Minibinder mutations against a GAF domain-containing protein

The target is a GAF domain-containing protein, and the sequence used may cover only one of its domains. The binder is a 90-residue minibinder. Every structure and every statement about binding here comes from computation, not from experiment.

Target sequence: MMHDYQAMIDQLRESLNVDFIGLAMPSDLILQTDIHWRYVSGETNERYKKIELKKGKGVAGIVIKTGRDWIELDIESSSLQTHLFDFPIIRFEKLTNFIAVPLWKYNKVAAVLLIGNRSKRPFTLTMHEQLKTSIEQGLGAFYRKDVINSVKA

Starting binder: EIVTFSASYFNSKAFRSLLSSVFEEIIKENSSLTPKELAREFADRLFKQAKGKEGEDAFIFAGILFLSEEPLYSDDILDAYLEVFDERDQ

A model of the two together, with the target as the first chain:
């Protein structure tokens, strides 16, 4: 099954009205590692193409390892601010906030969807709810964990 | 009584001070813990702080960032930390 992930995240970026969306995927799905930002929308440069992460490293690697939503409504006041060297997507795209969520395939985290802004306009927890609603049925071949358990033929 | 966590709470000086005080208490109480045992005890105390509250994930990620500042931080330490939350979520 072929999916147009670029079109999906472009449309999602417009509907959520955010500055940046990224979709990261591991090249090794069994080990959930060799993670790259495969698709982006609203990027300011092409440096995201050089990002290569291992499981547990960077935003995408930590989300893959934890399987949990990571919400940073204000990076400037977060301890993340003193670790930006370890989080190249934030640094390269100059994000001031983000929400990053895992997406599943074959009962493993197989993608990470990140949304973020560059201004001091705050994300609120309403944005997290809007994101969850937008991807409740999944994104292309990827599902939210609860949807996978309820969708069987 | 509804208790809600906000982003400003998890990013506040008070919240960072809470994490630091928990970590220091463990060290003072248990001077001979291995790095993995220290990470597990830290996770256990954070889980107890977050239990029954929105934003448990925010505690988990804040703890990861805190641990990443420690000289002993490694993939094994992160594994030990996360295992506690995975075990107790069952």
């Amino acid at each position: 099954m072929m999916h147009d992930y670029q079109a999906m995240i472009d449309q999602l970026r417009e509907s959520l009205n955010v500055d940046f969306i990224g979709l990261a995927m591991p090249s090794d799905l069994i080990l959930q590692t060799d993670i790259h930002w495969r698709y982006v929308s609203g990027e300011t440069n092409e440096r995201y193409k050089k990002i290569e992460l291992k499981k547990g490293k960077g935003v995408a690697g930590i989300v893959i390892k934890t399987g949990r939503d990571w919400i940073e409504l204000d990076i400037e006041s977060s301890s993340l601010q003193t670790h930006l060297f370890d989080f190249p997507i934030i640094r390269f795209e100059k994000l001031t906030n983000f929400i990053a969520v895992p997406l599943w395939k074959y009962n493993k985290v197989a993608a990470v969807l990140l949304i973020g802004n560059r201004s001091k306009r705050p994300f609120t927890l309403t944005m997290h709810e809007q994101l969850k609603t937008s991807i409740e049925q999944g994104l292309g071949a990827f599902y939210r964990k609860d949807v996978i358990n309820s969708v069987k033929a | 009584e509804i208790v809600t966590f906000s982003a400003s709470y998890f990013n506040s000086k008070a919240f960072r001070s809470l994490l630091s005080s928990v970590f220091e208490e463990i060290i003072k109480e248990n001077s001979s813990l291995t790095p993995k045992e220290l990470a597990r005890e830290f996770a256990d105390r954070l889980f107890k702080q977050a239990k029954g509250k929105e934003g448990e994930d925010a505690f988990i990620f804040a703890g990861i960032l805190f641990l990443s500042e420690e000289p002993l931080y490694s993939d094994d330490i992160l594994d030990a930390y996360l295992e506690v939350f995975d075990e107790r979520d069952q």

The site on the target includes helical residues I62, K65, T66, L80 and H83, strand residue W70, and loop residues K55, K57, R68, D69 and F87, a mix of hydrophobic and charged groups. In the starting model, binder helix 4 lies across it. Binder F61 rests against target I62, T66, R68, D69 and W70, and binder L65 against target W70, L80 and F87. Binder D57 and D89 form salt bridges with target R68, and binder D79, in helix 5, forms one with target K65. All mutations are in the binder, and each is made on the best design so far.

Mutant 1. E54K is expected to be a much weaker binder than the starting design. Binder E54 is a loop residue with no lasting hold on the target, and the mutant cannot be placed on the target with confidence. The contacts therefore do not explain the drop, and the starting design stays.

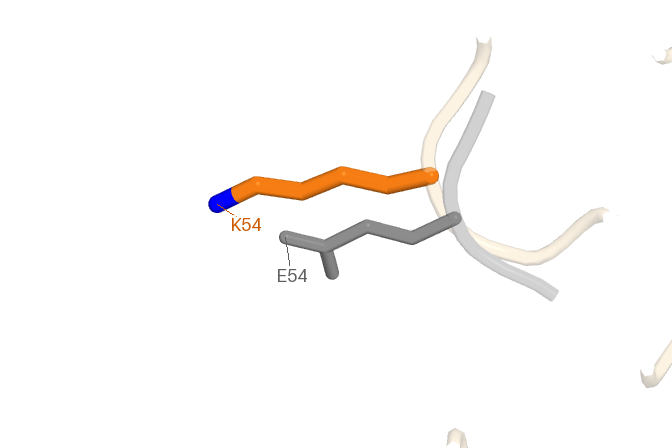
E54K, with the mutant laid onto the earlier design's pose and the old side chain in gray and the new in orange; target residues, blue in these close-ups, are too distant to appear here. Here and below, any dashes link polar atoms that lie close in one sampled model; a bond that most other predictions lack is treated as absent in the text.

Mutant 2. E70Q comes out far ahead in the prediction. The mutation removes a negative charge from a binder loop while keeping the side chain's size. Neither glutamate nor glutamine engages the target consistently, although binder L65 gains contact with target H83. The benefit may be indirect, and that contact hardly accounts for its size. E70Q is carried forward.

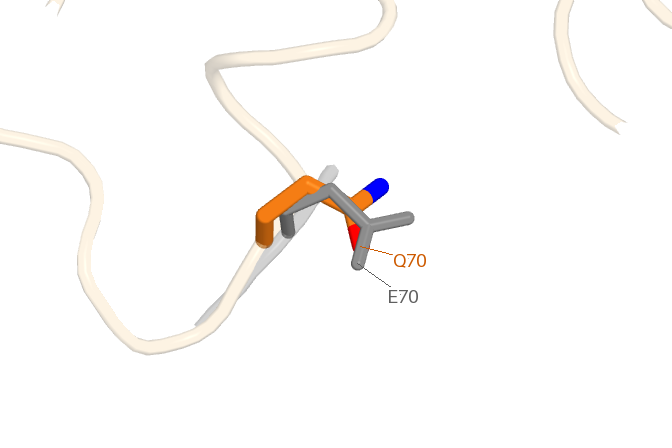
E70Q, with no target residue near enough to be drawn.

Mutant 3. F61P+L78V falls far behind in the prediction. Before the change, binder F61 in helix 4 covers target I62, T66, R68, D69 and W70, and binder L78 in helix 5 leans on target K65. Afterwards the model finds no reliable binding arrangement. Proline removes the aromatic ring and tends to break helices, which makes it the likelier cause, but this pair cannot separate it from the valine. Both are dropped.

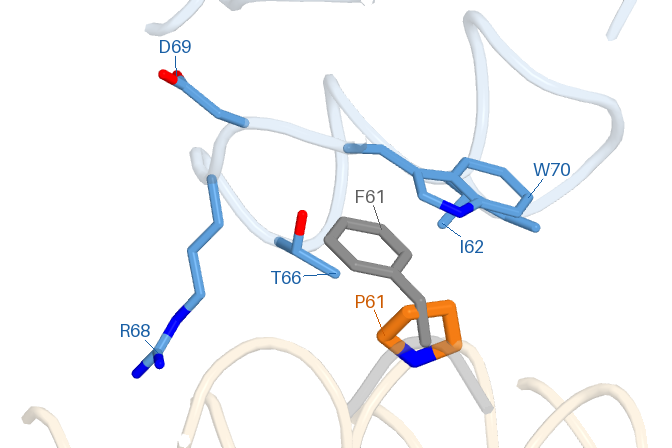
F61P, shown with target I62, T66, R68, D69 and W70.

Mutant 4. E54K, now on the E70Q background, is expected to be a weaker binder than the best design so far. The glutamate only grazes target L125, and the lysine holds nothing. Elsewhere, binder E56 loses its salt bridge to target R68 and binder L65 leaves target H83, while binder K53 moves away from the like-charged R68. These indirect losses may explain the result, and the mutant is set aside.

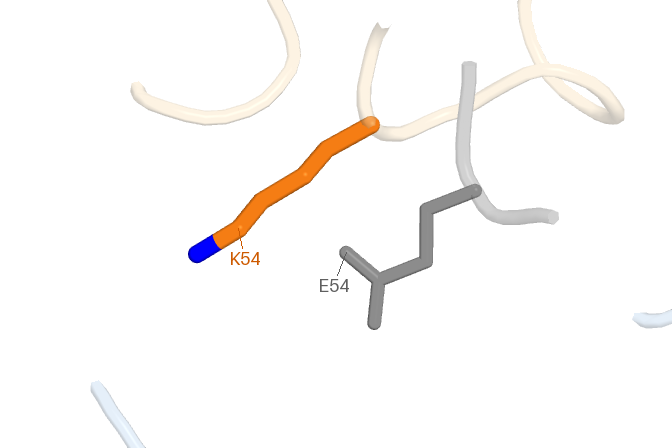
E54K, with the old binder laid onto the new pose and no target residue in drawing range.

Mutant 5. S68M comes out ahead in the prediction. The small serine in binder helix 4 only brushes target H83, whereas methionine lies against target H83, D86 and F87. A long, flexible, nonpolar side chain plausibly suits these ring faces better. The binder also resettles: its A7 meets target L73, its R16 hydrogen-bonds to the backbone of target S77, and its L65 trades side-chain contact with target H83 for a backbone hydrogen bond. Binder E69 gives up its hydrogen bond to that histidine. The best design so far is now E70Q+S68M.

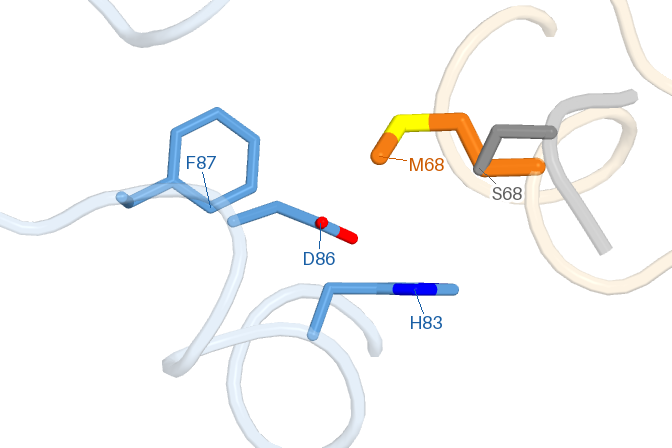
S68M, shown with target H83, D86 and F87.

Mutant 6. F61W is expected to be a much weaker binder. Tryptophan keeps the target partners of the phenylalanine, reaches target V63 as well, and hydrogen-bonds to the backbone of target D69. Its neighbours pay for this, however: binder E56 loses the salt bridge to target R68, binder I64 leaves target I62, and binder L65 leaves target W70. The larger ring probably keeps the rest of helix 4 from seating well, so extra contacts at one residue need not help the whole interface. F61 stays.

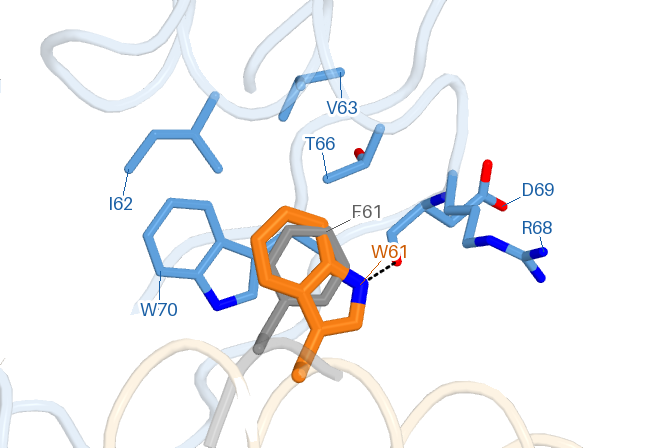
F61W, shown with target I62, V63, T66, R68, D69 and W70.

Mutant 7. E54K+L78M is expected to be a stronger binder than the best design so far. Position 54 stays clear of the target, and methionine in helix 5 gives up the leucine's contact with target K65. The binder adopts a different position, in which its D57 hydrogen-bonds to the backbone of target D69, despite their like charges, and its L65 backbone bonds to target S79. Binder R16, F61 and I64 lose contact with target S77, T66 and I62, respectively. E54K alone fares badly on earlier backgrounds, so the gain could come from L78M, from the pairing, or from the presence of M68. Both mutations are carried forward, giving E54K+S68M+E70Q+L78M.

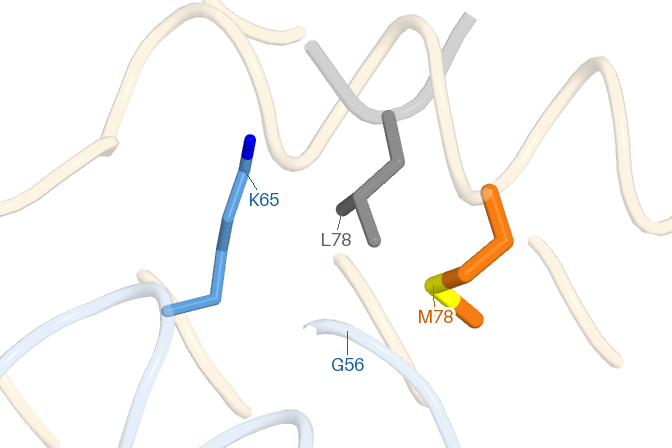
L78M, shown with target G56 and K65.

Mutant 8. A7E+F59L comes out about level in the prediction. Binder A7 in helix 1 only skims target L73, and the glutamate makes no lasting contact. Position 59 in helix 4 does not engage the target with either side chain. Binder D57 loses its hydrogen bond to target D69, but like-charge pairings of binder D57 with target D69 and binder R88 with target K108 also disappear, which may offset it. The pair is not kept.

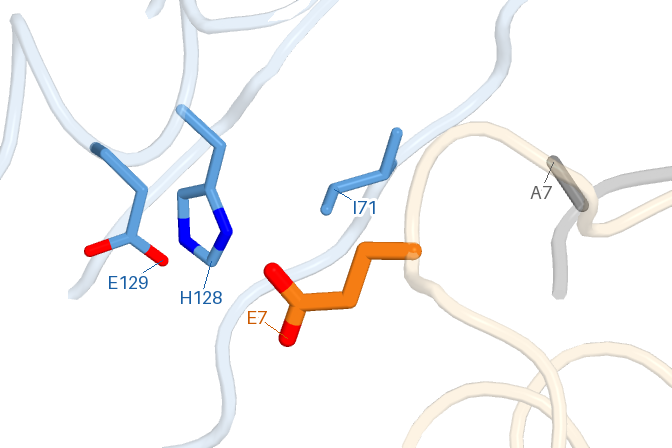
A7E, with the old binder laid onto the new pose, shown with target I71, H128 and E129.

Mutant 9. F61I lands far behind in the prediction. Phenylalanine spans target I62, R68, D69 and W70, while isoleucine reaches only W70. The binder moves, and its E56 and D57 lose their bonds to target R68 and D69. New contacts of binder E69, D75 and M78 with target H83, K57 and K65, respectively, do not compensate. Taken with F61W, this suggests that the patch needs a flat ring of phenylalanine's size, and that hydrophobicity alone is not enough. F61 is retained.

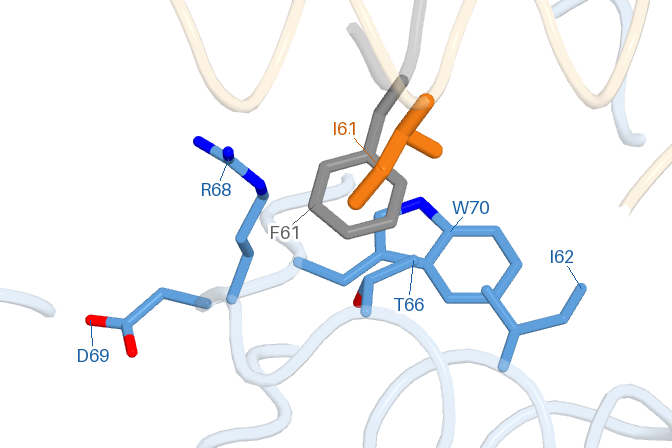
F61I, shown with target I62, T66, R68, D69 and W70.

Mutant 10. L72D is expected to bind about as well as the best design so far. This binder loop position has no persistent target partner as either leucine or aspartate, which fits its tolerance of a sharp change in chemistry. The design is left as it is.

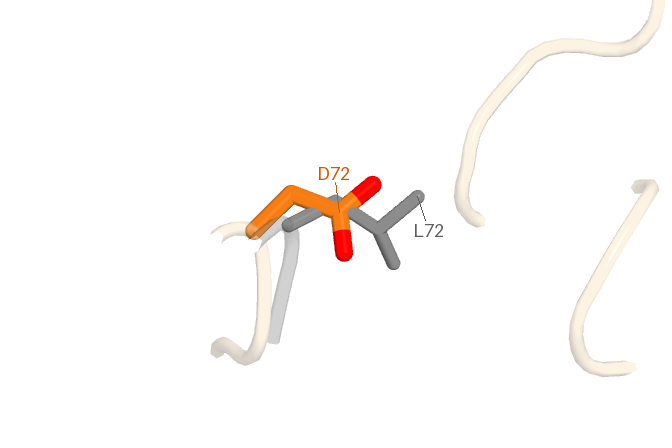
L72D, with no target residue close enough to show.

Mutant 11. L82E+D86Q is expected to be a much weaker binder. Binder L82 in helix 5 nestles against target G56, I62 and K65; glutamate keeps only K65, adding a salt bridge to it. Binder D86, in the following loop, forms salt bridges with target K55 and K65, whereas glutamine merely grazes K65. The binder shifts, gaining some packing along helix 4 but losing hydrogen bonds to target D69 and S79. The new salt bridge seems a poor trade for the lost nonpolar cover and charge pairing, though the share of each mutation is unknown. Neither is kept.

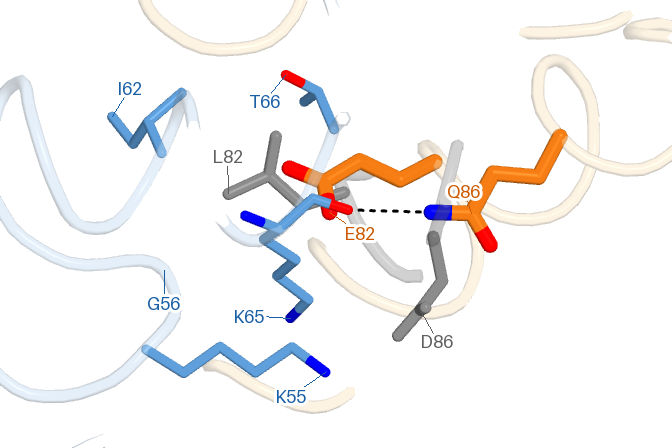
L82E+D86Q, shown with target K55, G56, I62, K65 and T66.

Mutant 12. S20K comes out behind in the prediction. Position 20, in binder helix 2, stays off the target before and after, yet the modelled complex rearranges. Binder F61 gains target T66 and binder L65 gains target W70 and F87, while binder E56 and D57 lose their bonds to target R68 and D69. Why the lysine has this effect is unclear, and it is dropped.

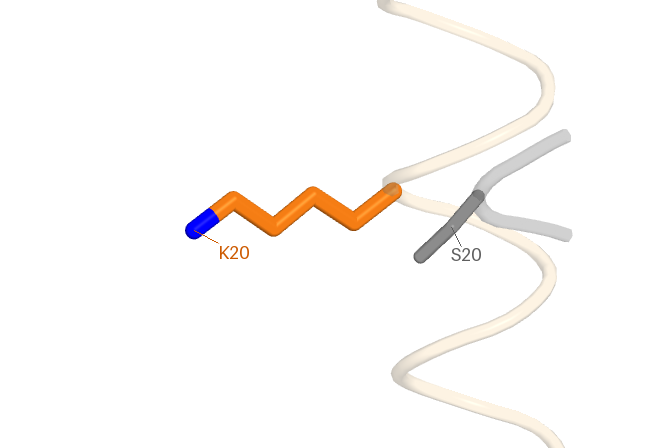
S20K, with no target residue within drawing distance.

Mutant 13. With N30M, the design is expected to be a much weaker binder. Neither side chain at this binder loop position holds the target. The binder moves so that its N11, F61 and I64 touch target S77, T66 and I62, respectively, and the bonds from its E56 and D57 to target R68 and D69 again break. Asparagine may help shape the loop, but the contacts cannot show that. N30 stays.

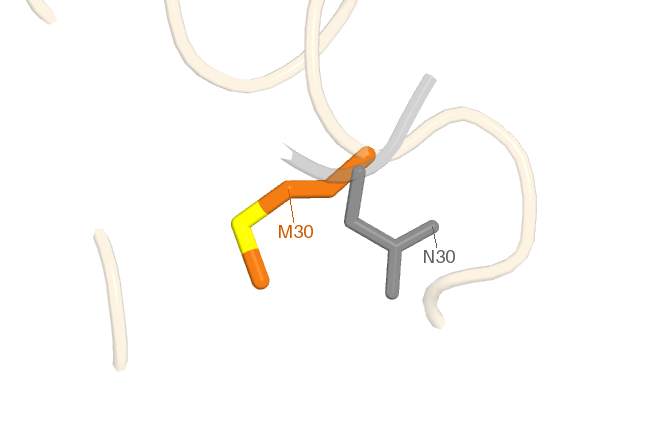
N30M, with no target residue nearby to draw.

Mutant 14. D86S+Q90N is expected to be a weaker binder. Serine still touches target K65 but cannot replace the aspartate's salt bridges to target K55 and K65. At the binder's C-terminus, asparagine loses the glutamine's faint contact with target R68. Binder E87 also lets go of target Q32, K65 and T66. The missing charge at position 86 is the likelier cause, though it is not isolated here, and the pair is discarded.

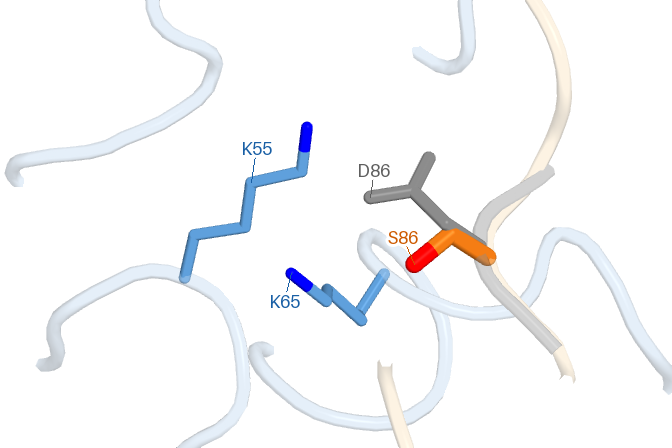
D86S, shown with target K55 and K65.

Mutant 15. D86N comes out far behind in the prediction. Asparagine is nearly the shape of aspartate but is neutral, and it keeps no hold on target K55 or K65. The binder repositions, adding packing through its F61 and L65 while its E56 and D57 lose their bonds to target R68 and D69. This single mutation supports the inference that the negative charge matters, in agreement with the glutamine and serine mutants. D86 stays.

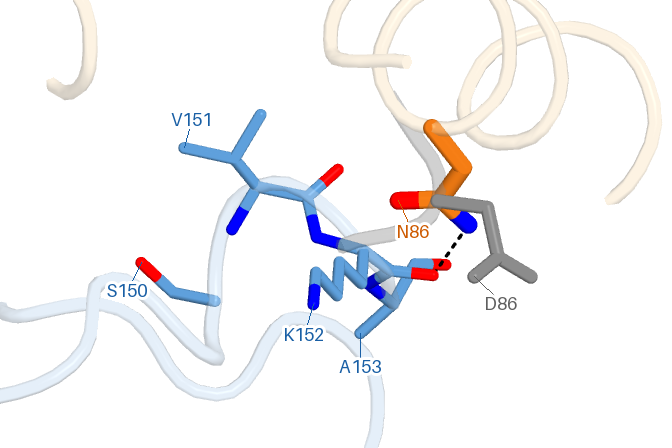
D86N, with the old binder laid onto the new pose, shown with target S150, V151, K152 and A153.

The best design overall is mutant 7, which carries E54K+S68M+E70Q+L78M. It is expected to be a much stronger binder than the starting design, and its interface is modelled with confidence.

Final binder: EIVTFSASYFNSKAFRSLLSSVFEEIIKENSSLTPKELAREFADRLFKQAKGKKGEDAFIFAGILFLMEQPLYSDDIMDAYLEVFDERDQ

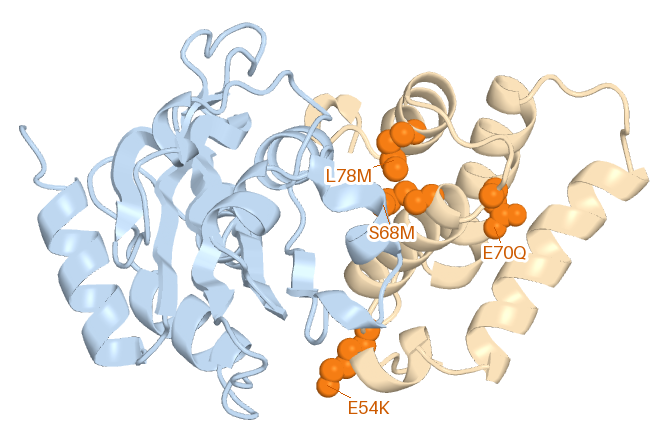
The whole final complex, with the target in pale blue, the binder in pale orange, and side chains that differ from the start as orange spheres.

Against this target, the predictions favor nonpolar anchors on binder helix 4, supported by acidic side chains that meet the target's basic residues. Binder position 61 does best as phenylalanine, lying over target I62, R68, D69 and W70. Position 68 does better as methionine than serine, and in the final model covers target S79, L80, H83 and F87, with binder L65 beside it on L80. Binder position 86 favors aspartate, paired with target K55 and K65. Leucine at binder position 82 fits against target G56, I62 and K65, although it is only varied as part of a pair.

The final model also pairs binder E56 and D57 with target R68, binder D79 with target K57, and binder E83 with target K65. These binder residues are never mutated, but loss of the E56 salt bridge repeatedly accompanies weaker predicted binding. Away from the contact surface, the predictions favor glutamine at binder position 70, and lysine at 54 only in the design that also has M68 and M78. They disfavor a larger ring, a branched side chain or probably proline at 61, and a neutral residue at 86. They also disfavor S20K and N30M, which show that a position need not touch the target to change the modelled interface.